The target is a polymerase nucleotidyl transferase domain-containing protein from the Patescibacteria group.

Target sequence: MAAKIHLDQALLSQVRHYQENLTNAGIKARLIIFGSQAKKKAKPWSDIDVCVVSDIFGKNRHTERVRLMRLTDEISLDIEPHPYHPKDLADKWDPLAQEIRKYGVAWREAAP

Starting minibinder sequence: SVAASEGLPDNDDDTIAELQRKLGIHIAELNATIAKFNAFQARRAARGGGGEEEEEDEQTEAYYLYNIRMIIRLIHKANKRIAIKKAQ

Folding the sequences together gives this model.
């Protein structure tokens, strides 16, 4: 029980810090945790897959991913950011978008 | 790997020896990609910068920087997993 709580707290701390860095960089985005973390199958070496949803994305994926990756440098190389425009997240022909829609967990800053 | 999607991550079956082999491949890929990036920047500088090719050059730069960061992340994951397996 304590080990599960500790792992969840470490993940929460990293994603919270990442959200702060995005905000400070002027990126208005909502975050969706997906992959092994969202499926509760993460190992100690697993990545933290984070979908970053914003209207500013969808033009040049490589440039956008580099920008997002630079904002993880001071936090952790375990954070794997994935930029999505909301319309691209709805694309039913994109297998990664399909996984995010099916298994993704919205980050708490999108409180009710 | 399709099998990993149902119950096991793709990396769980790798031995330390296989991870070390992949690490060596990633390091070689990193060095090769950096060399290509440096050559690209040298050709870009020789043209004097700017001009009609500036947008393509910015996209090419972003492509190289993206690939370099992805390879560095692969190296990080391999090292982390080797360290965890050695501690078990």
């Amino acid at each position: 029980m304590a080990a599960k709580i500790h792992l969840d707290q470490a993940l929460l701390s990293q994603v919270r810090h990442y959200q702060e860095n995005l905000t400070n960089a002027g990126i208005k985005a909502r975050l969706i945790i997906f992959g092994s973390q969202a499926k509760k199958k993460a190992k100690p070496w697993s990545d933290i897959d984070v979908c970053v949803v914003s209207d500013i994305f969808g033009k040049n994926r490589h440039t956008e991913r580099v920008r997002l990756m630079r904002l993880t440098d001071e936090i952790s190389l375990d954070i794997e950011p994935h930029p999505y425009h909301p319309k691209d997240l709805a694309d039913k022909w994109d297998p990664l978008a399909q996984e995010i829609r099916k298994y993704g967990v919205a980050w708490r800053e999108a409180a009710p | 790997s399709v099998a990993a999607s149902e119950g096991l991550p793709d990396n769980d079956d790798d031995t330390i020896a296989e991870l070390q082999r992949k690490l060596g491949i990633h390091i070689a890929e990193l060095n090769a990609t950096i060399a290509k990036f440096n050559a690209f920047q040298a050709r870009r500088a020789a043209r004097g910068g700017g001009g009609e090719e500036e947008e393509e050059d910015e996209q090419t730069e972003a492509y190289y920087l993206y690939n370099i960061r992805m390879i560095i992340r692969l190296i990080h994951k391999a090292n982390k997993r080797i360290a965890i397996k050695k501690a078990q």

However plausible they seem, all structures and binding effects here are computed, not measured.

## Trial 1

The binder changes G7->M, Q59->E, Y66->R and K77->I are predicted to weaken binding. In the starting design, which is the first baseline, Y66 lies against the target's H62, R65 and M69, and K77 forms salt bridges with the target's D47 and E80. G7 and Q59 have little or no contact. The variant cannot be placed reliably, but an arginine beside the target's R65 and the loss of the lysine's charge are both plausible costs.

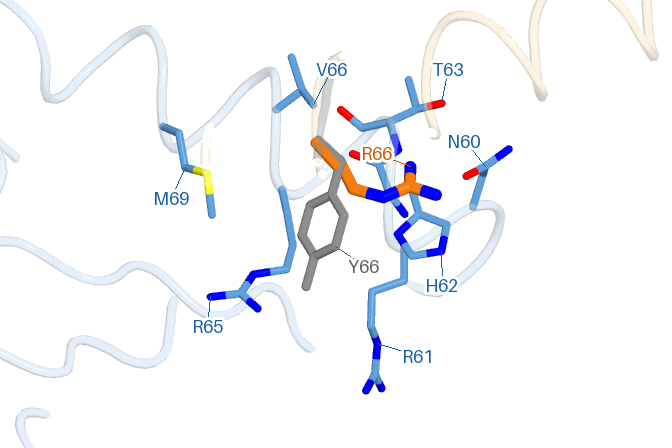
Y66->R laid onto the earlier pose near target H62, R65 and M69, with the old side chain gray, the new one orange and target residues blue. Here and below, any dashes link polar atoms that lie close in one sampled model; only those that persist from model to model count as bonds in the text.

## Trial 2

With Y63->Q, Y66->I and K77->T, computed binding goes down. Both tyrosines sit on the binder's third helix, its main contact surface, and rest against the target's H62. Removing their rings may leave that histidine poorly covered, though the threonine also gives up K77's salt bridges. No dependable pose emerges to settle the cause.

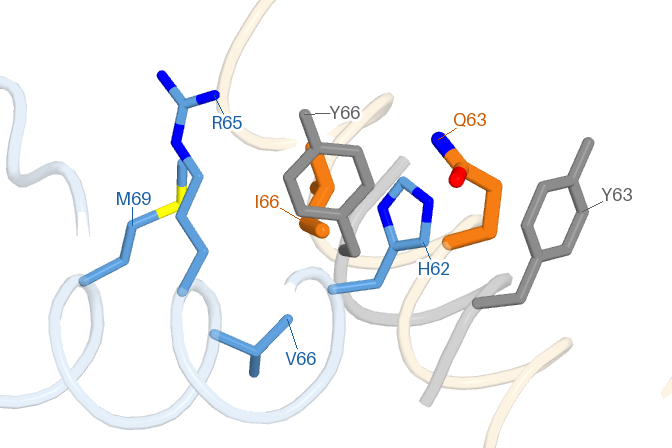
Y66->I and Y63->Q beside target H62, R65, V66 and M69.

## Trial 3

E6->D, D12->E and I84->V together are predicted to be deleterious. Binder E6 has no steady contact, D12 reaches from a loop to the target's K43, and I84 covers the target's P44 and W45. Each change adds or removes just one carbon, which hints at a close fit around this target loop, but the variant's position is too uncertain to confirm it.

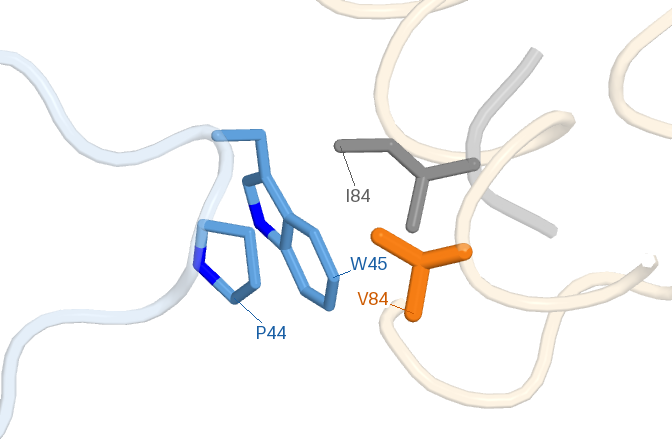
I84->V next to target P44 and W45.

## Trial 4

Predicted binding is weaker with Y66->F, K77->G, K80->R and R81->E. In the baseline, binder Y66 hydrogen-bonds to the target's R65, while K80 and R81 lie against the target's W45, and K80 also pairs with its D78. The variant, which has no reliable pose, loses a hydroxyl, gains a helix-destabilizing glycine and carries less positive charge toward an acidic patch. Any of these could matter.

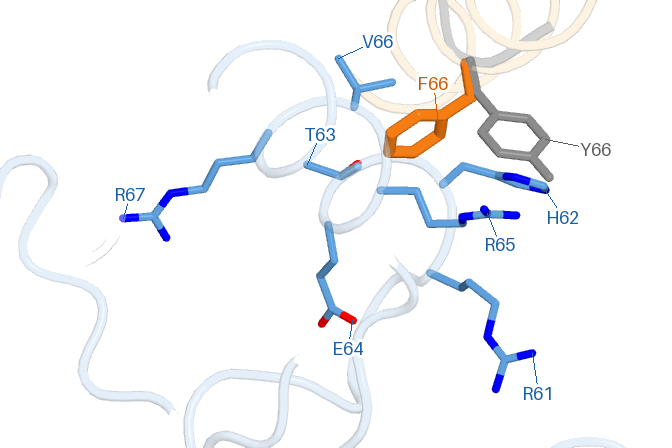
Y66->F laid onto the earlier pose near target H62, R65 and V66.

## Trial 5

E53->D is predicted to be neutral. This position on the binder's third helix makes no steady target contact with either side chain, and the charge is preserved. Binder D12 picks up a contact with the target's W45 without evident benefit, so the starting design remains the baseline.

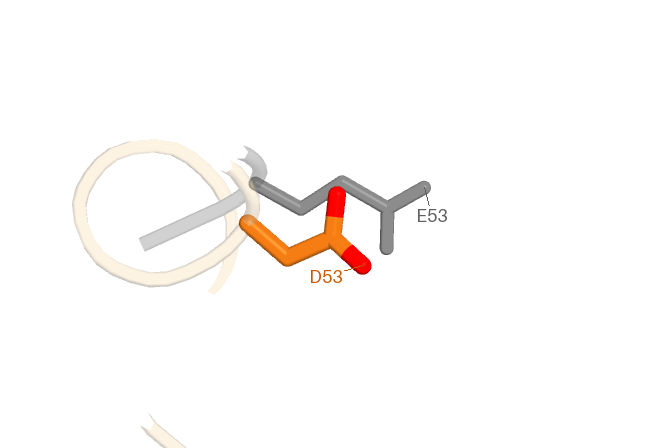
E53->D, with no target residue close enough to be drawn.

## Trial 6

R69->G is predicted to strengthen binding greatly, and it becomes the baseline. The binder's arginine lies against the target's M69 and R70 and forms a salt bridge with its D73, but it also holds a positive charge close to that of R70. Glycine only grazes the target's M69. Elsewhere, binder A62 gains contact with target H62, and binder R73 loses a hydrogen bond to the backbone of target L77. Relief of charge repulsion probably outweighs the lost salt bridge.

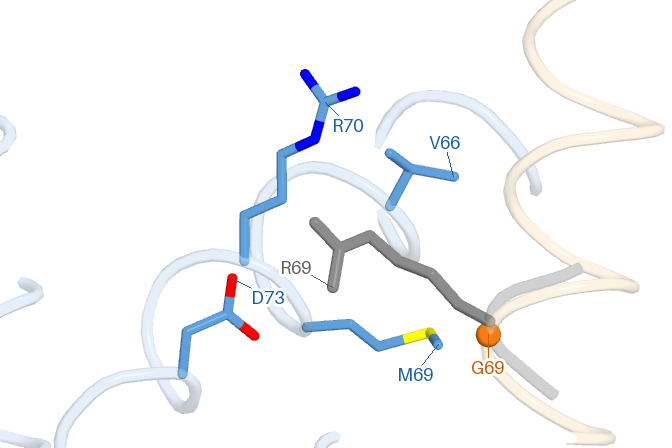
R69->G facing target V66, M69, R70 and D73.

## Trial 7

Computed binding drops sharply with Y63->S, R73->G, R81->E and I84->T. Baseline R73 spans the target's M69 and L77 and hydrogen-bonds to its T72, none of which a glycine side chain could do. The other changes shrink the binder's cover over target H62 and make the residues facing target P44 and W45 acidic or more polar. With no credible pose, the loss cannot be assigned to one site.

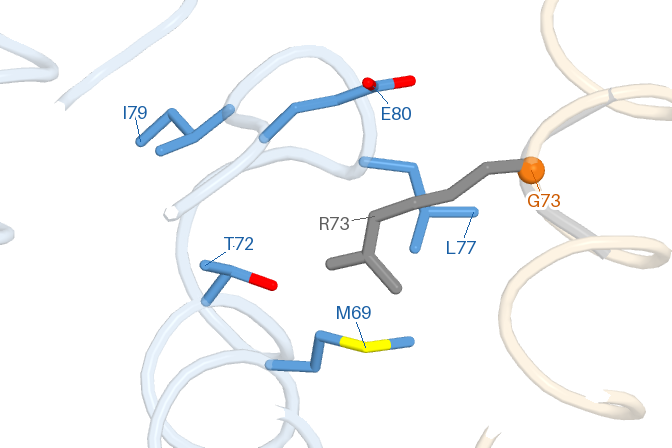
R73->G laid onto the earlier pose near target M69, T72, L77 and I79.

## Trial 8

D12->Y, Y63->Q, R73->H and H76->M are predicted to be highly damaging. In the baseline model, binder D12 forms a salt bridge with target K43, and binder H76 touches target L77 and hydrogen-bonds to D78. Tyrosine and methionine are poor substitutes in those polar pairings. Histidine also lacks R73's reach, and Y63's ring is removed. These are inferences, since the variant has no trustworthy placement.

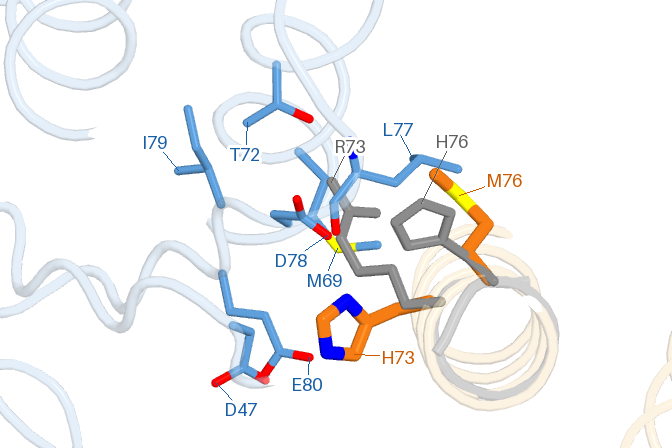
R73->H and H76->M laid onto the earlier pose near target M69, T72, L77 and D78.

## Trial 9

With S5->V, E58->D and G69->F, predicted binding is stronger, and all three changes enter the baseline. Binder positions 5 and 58 stay clear of the target. The phenylalanine lies against the target's V66, M69 and R70, filling space that glycine leaves empty, and binder I72 gains contact with target L77. Added packing without a positive charge is a likely explanation, although the change at 69 is not tested alone.

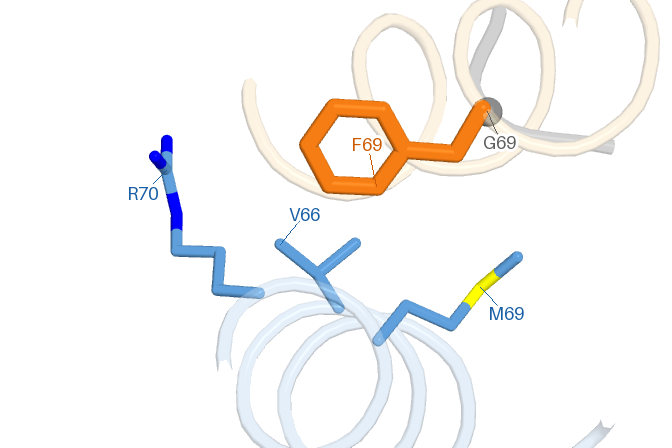
G69->F against target V66, M69 and R70.

## Trial 10

A62->Q, M70->D and K80->R are predicted to weaken binding severely. The binder's small A62 fits against target H62 and T63, and its M70 rests on target M69. Glutamine may crowd the first site, while aspartate would put a charge against a nonpolar side chain. Arginine keeps K80's charge but alters its shape. The complex is not modelled reliably enough to separate these effects.

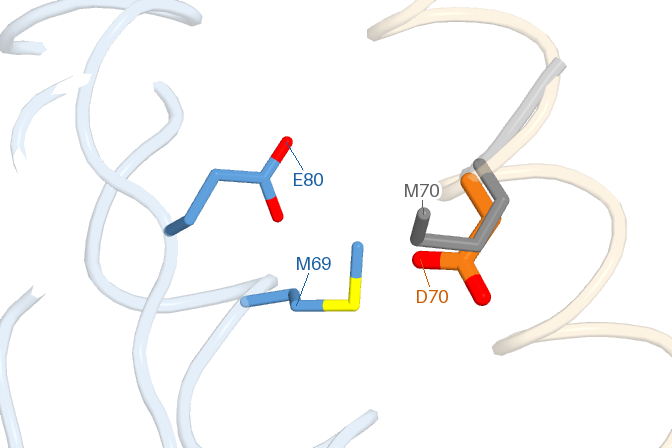
M70->D laid onto the earlier pose near target M69 and E80.

## Trial 11

The set A3->E, A4->D, H26->L and K85->A is predicted to be beneficial and is carried forward. None of these binder positions touches the target steadily, before or after, and binder K77 even loses its salt bridge with target D47. The contacts do not explain the gain. An effect on the binder's fold or overall charge is possible.

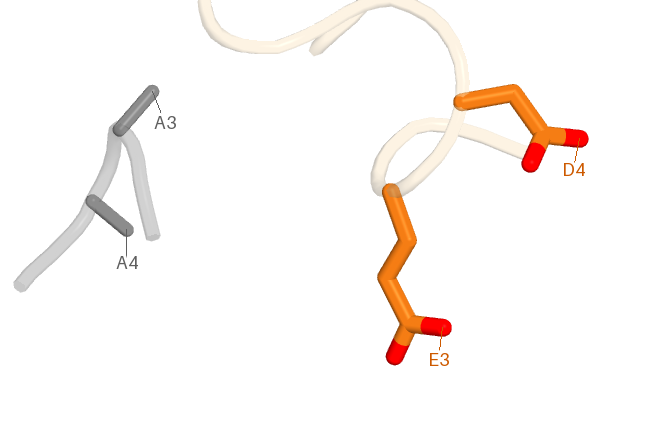
A4->D and A3->E, with the old binder laid onto the new pose and no target residue close enough to be drawn.

## Trial 12

D12->L alone makes predicted binding much weaker. Both side chains touch the target's W45, but the interface shifts elsewhere. Binder A62 and Y63 lose target H62, and binder R73 loses target L77. Meanwhile, binder Y66 gains target V66, and K80 gains a hydrogen bond to the backbone of target P44. The short, acidic aspartate may help position the binder near target K43, though the local contacts do not account for so large a loss.

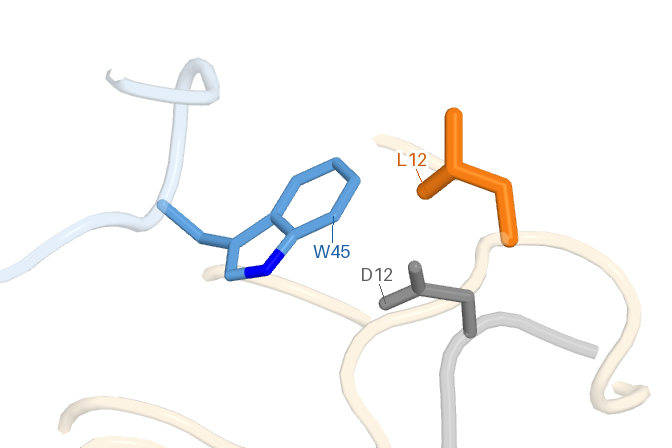
D12->L beside target W45, with the old binder laid onto the new pose.

## Trial 13

A32->K is predicted to be tolerated, leaving binding about the same. The position lies on the binder's second helix, and neither residue makes steady contact with the target, which probably explains why the added charge matters little. The baseline keeps alanine.

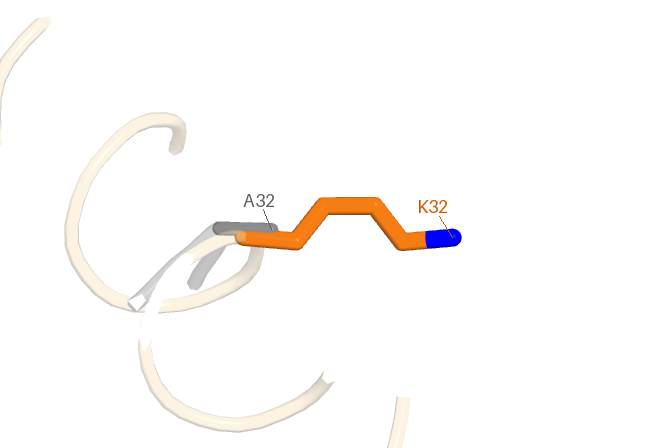
A32->K, with no target residue near enough to be drawn.

## Trial 14

Computed binding falls steeply with L65->Q, Y66->F, H76->N and R81->M. In the baseline, binder L65 meets target V66, and Y66 covers target H62, R65 and M69. Binder H76 bonds to target D78, and R81 lies on target W45. The changes make a nonpolar contact polar, remove a hydroxyl, shorten a hydrogen-bonding side chain and remove a charge beside tryptophan. No clear pose shows which matters most.

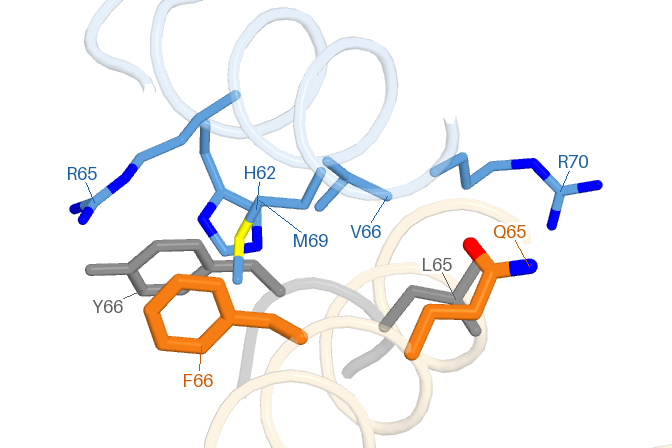
Y66->F and L65->Q near target H62, R65, V66 and M69.

## Trial 15

D12->N, Y63->D, L65->M and F69->L are predicted to be strongly deleterious. Binder N12 still touches target W45, and M65 still touches target V66. L69 keeps target V66 and M69 but no longer reaches R70, while D63 replaces packing on target H62 with a hydrogen bond. Other hydrogen bonds appear, to target N60, R65 and the M69 backbone, but binder A62 loses target H62 and K77 loses target W45. The new polar contacts may not make up for the lost packing or D12's charge.

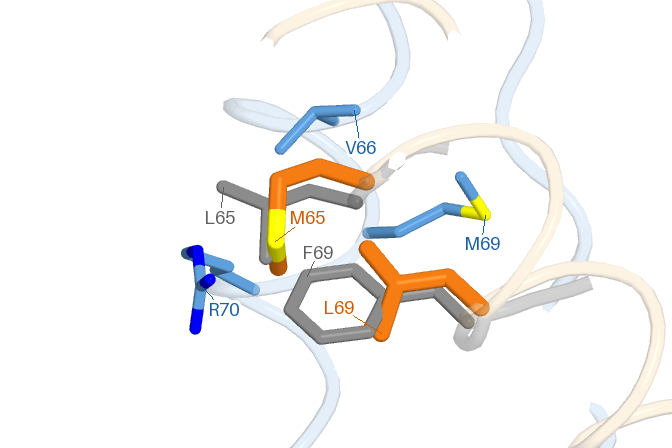
F69->L and L65->M facing target V66, M69 and R70.

## Trial 16

With A62->H, M70->K and R81->V, predicted binding is far weaker. The binder's new histidine hydrogen-bonds to target T63 and touches V66, but gives up alanine's contact with the target's own H62. Binder K70 loses the methionine's contacts with target M69 and E80, while V81 still touches target W45. The loss of nonpolar packing at 70 is a reasonable suspect, but it is not isolated.

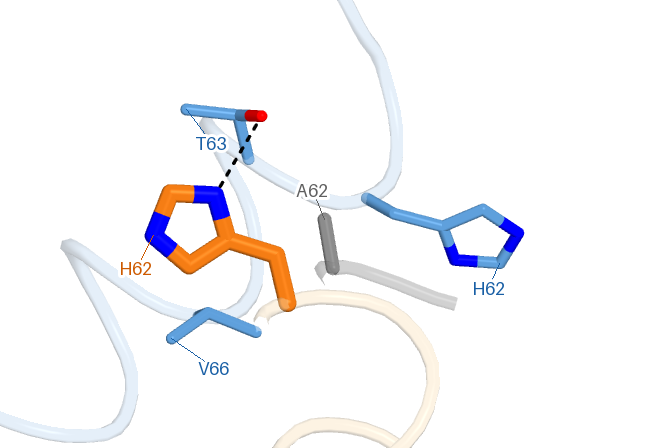
A62->H beside target H62, T63 and V66.

## Trial 17

P9->L, N38->Q and F69->L are predicted to be advantageous, and the baseline adopts them. Binder positions 9 and 38 make no steady target contact. Leucine at 69 retains the target's V66 and M69 while dropping R70, so no added contact explains the gain. The same leucine appears in trial 15, which suggests that the loss there depends on the accompanying changes.

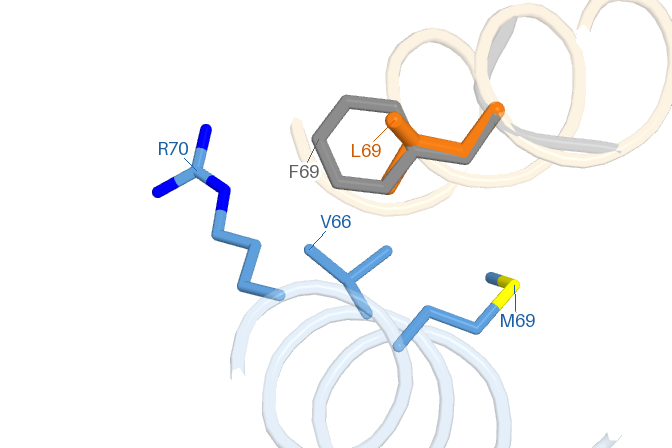
F69->L next to target V66, M69 and R70.

## Trial 18

Computed binding goes down with D12->Q, A62->Y, M70->V and I84->F. Binder Q12 stays against target K43 and hydrogen-bonds to W45, V70 still meets target M69, and F84 still covers target P44 and W45. Binder K77 regains its salt bridge with target D47. Like histidine before it, tyrosine at 62 trades target H62 for V66. A poorer fit there or the lost charge at 12 could contribute, but the contacts give no clear cause.

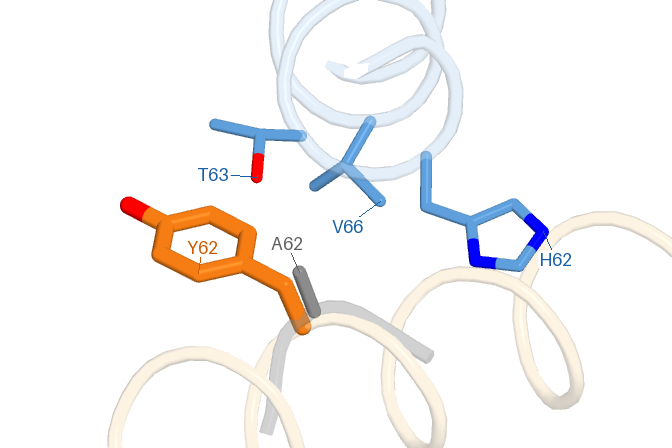
A62->Y near target H62, T63 and V66.

## Trial 19

K80->V is predicted to weaken binding. Valine keeps the contact with the target's W45 but cannot form the salt bridge with its D78, and a restored bridge between binder K77 and target D47 does not compensate. The site appears to suit lysine, whose hydrocarbon stem lies on the tryptophan while its charged tip reaches the aspartate.

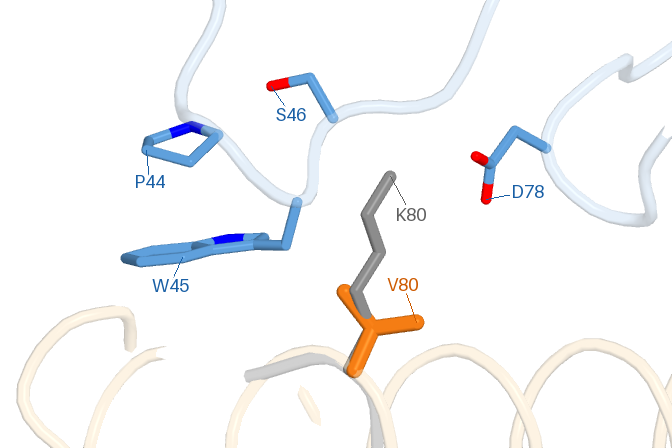
K80->V beside target P44, W45 and D78.

## The resulting design

The best design overall comes from trial 17. It carries A3->E, A4->D, S5->V, P9->L, H26->L, N38->Q, E58->D, R69->L and K85->A. Its interface is modelled with confidence, and its predicted binding is much stronger than that of the starting design.

Final sequence: SVEDVEGLLDNDDDTIAELQRKLGILIAELNATIAKFQAFQARRAARGGGGEEEEEDDQTEAYYLYNILMIIRLIHKANKRIAIAKAQ

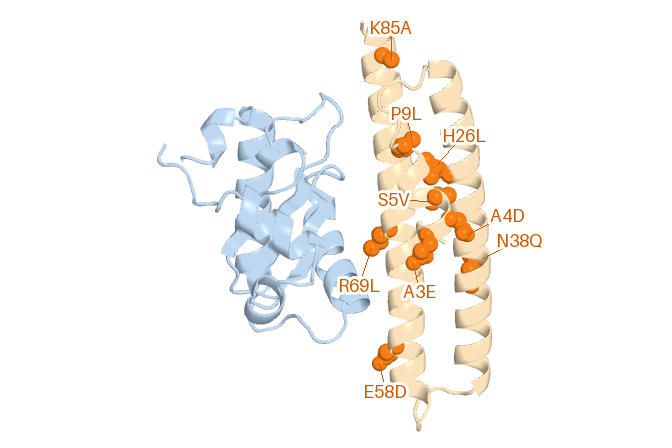
The whole final complex, with the target pale blue, the binder pale orange and side chains that differ from the start as orange spheres.

## What the target wants

The predictions favor a binder helix running from the target's H62, V66 and M69 to its P44 and W45. Single changes give the clearest guidance. Binder position 69 does better uncharged than with arginine beside target R70, and leucine or phenylalanine features in the stronger predicted binders. Position 80 favors lysine over valine, probably to pair with target D78. Loop position 12, near target K43 and W45, strongly favors aspartate over leucine.

Grouped changes give more tentative support for a small A62, tyrosines at 63 and 66 over target H62, and nonpolar L65 and M70 against target V66 and M69. They also support keeping binder R73 to bond with target T72 and the I79 backbone, H76 to bond with target D78, and R81 and I84 against target W45. The salt bridge from binder K77 to target D47 appears dispensable.

The predictions argue against positive charge beside target R70 and, less firmly, against bulk at binder position 62, charge at 70, and trading existing packing for extra hydrogen bonds.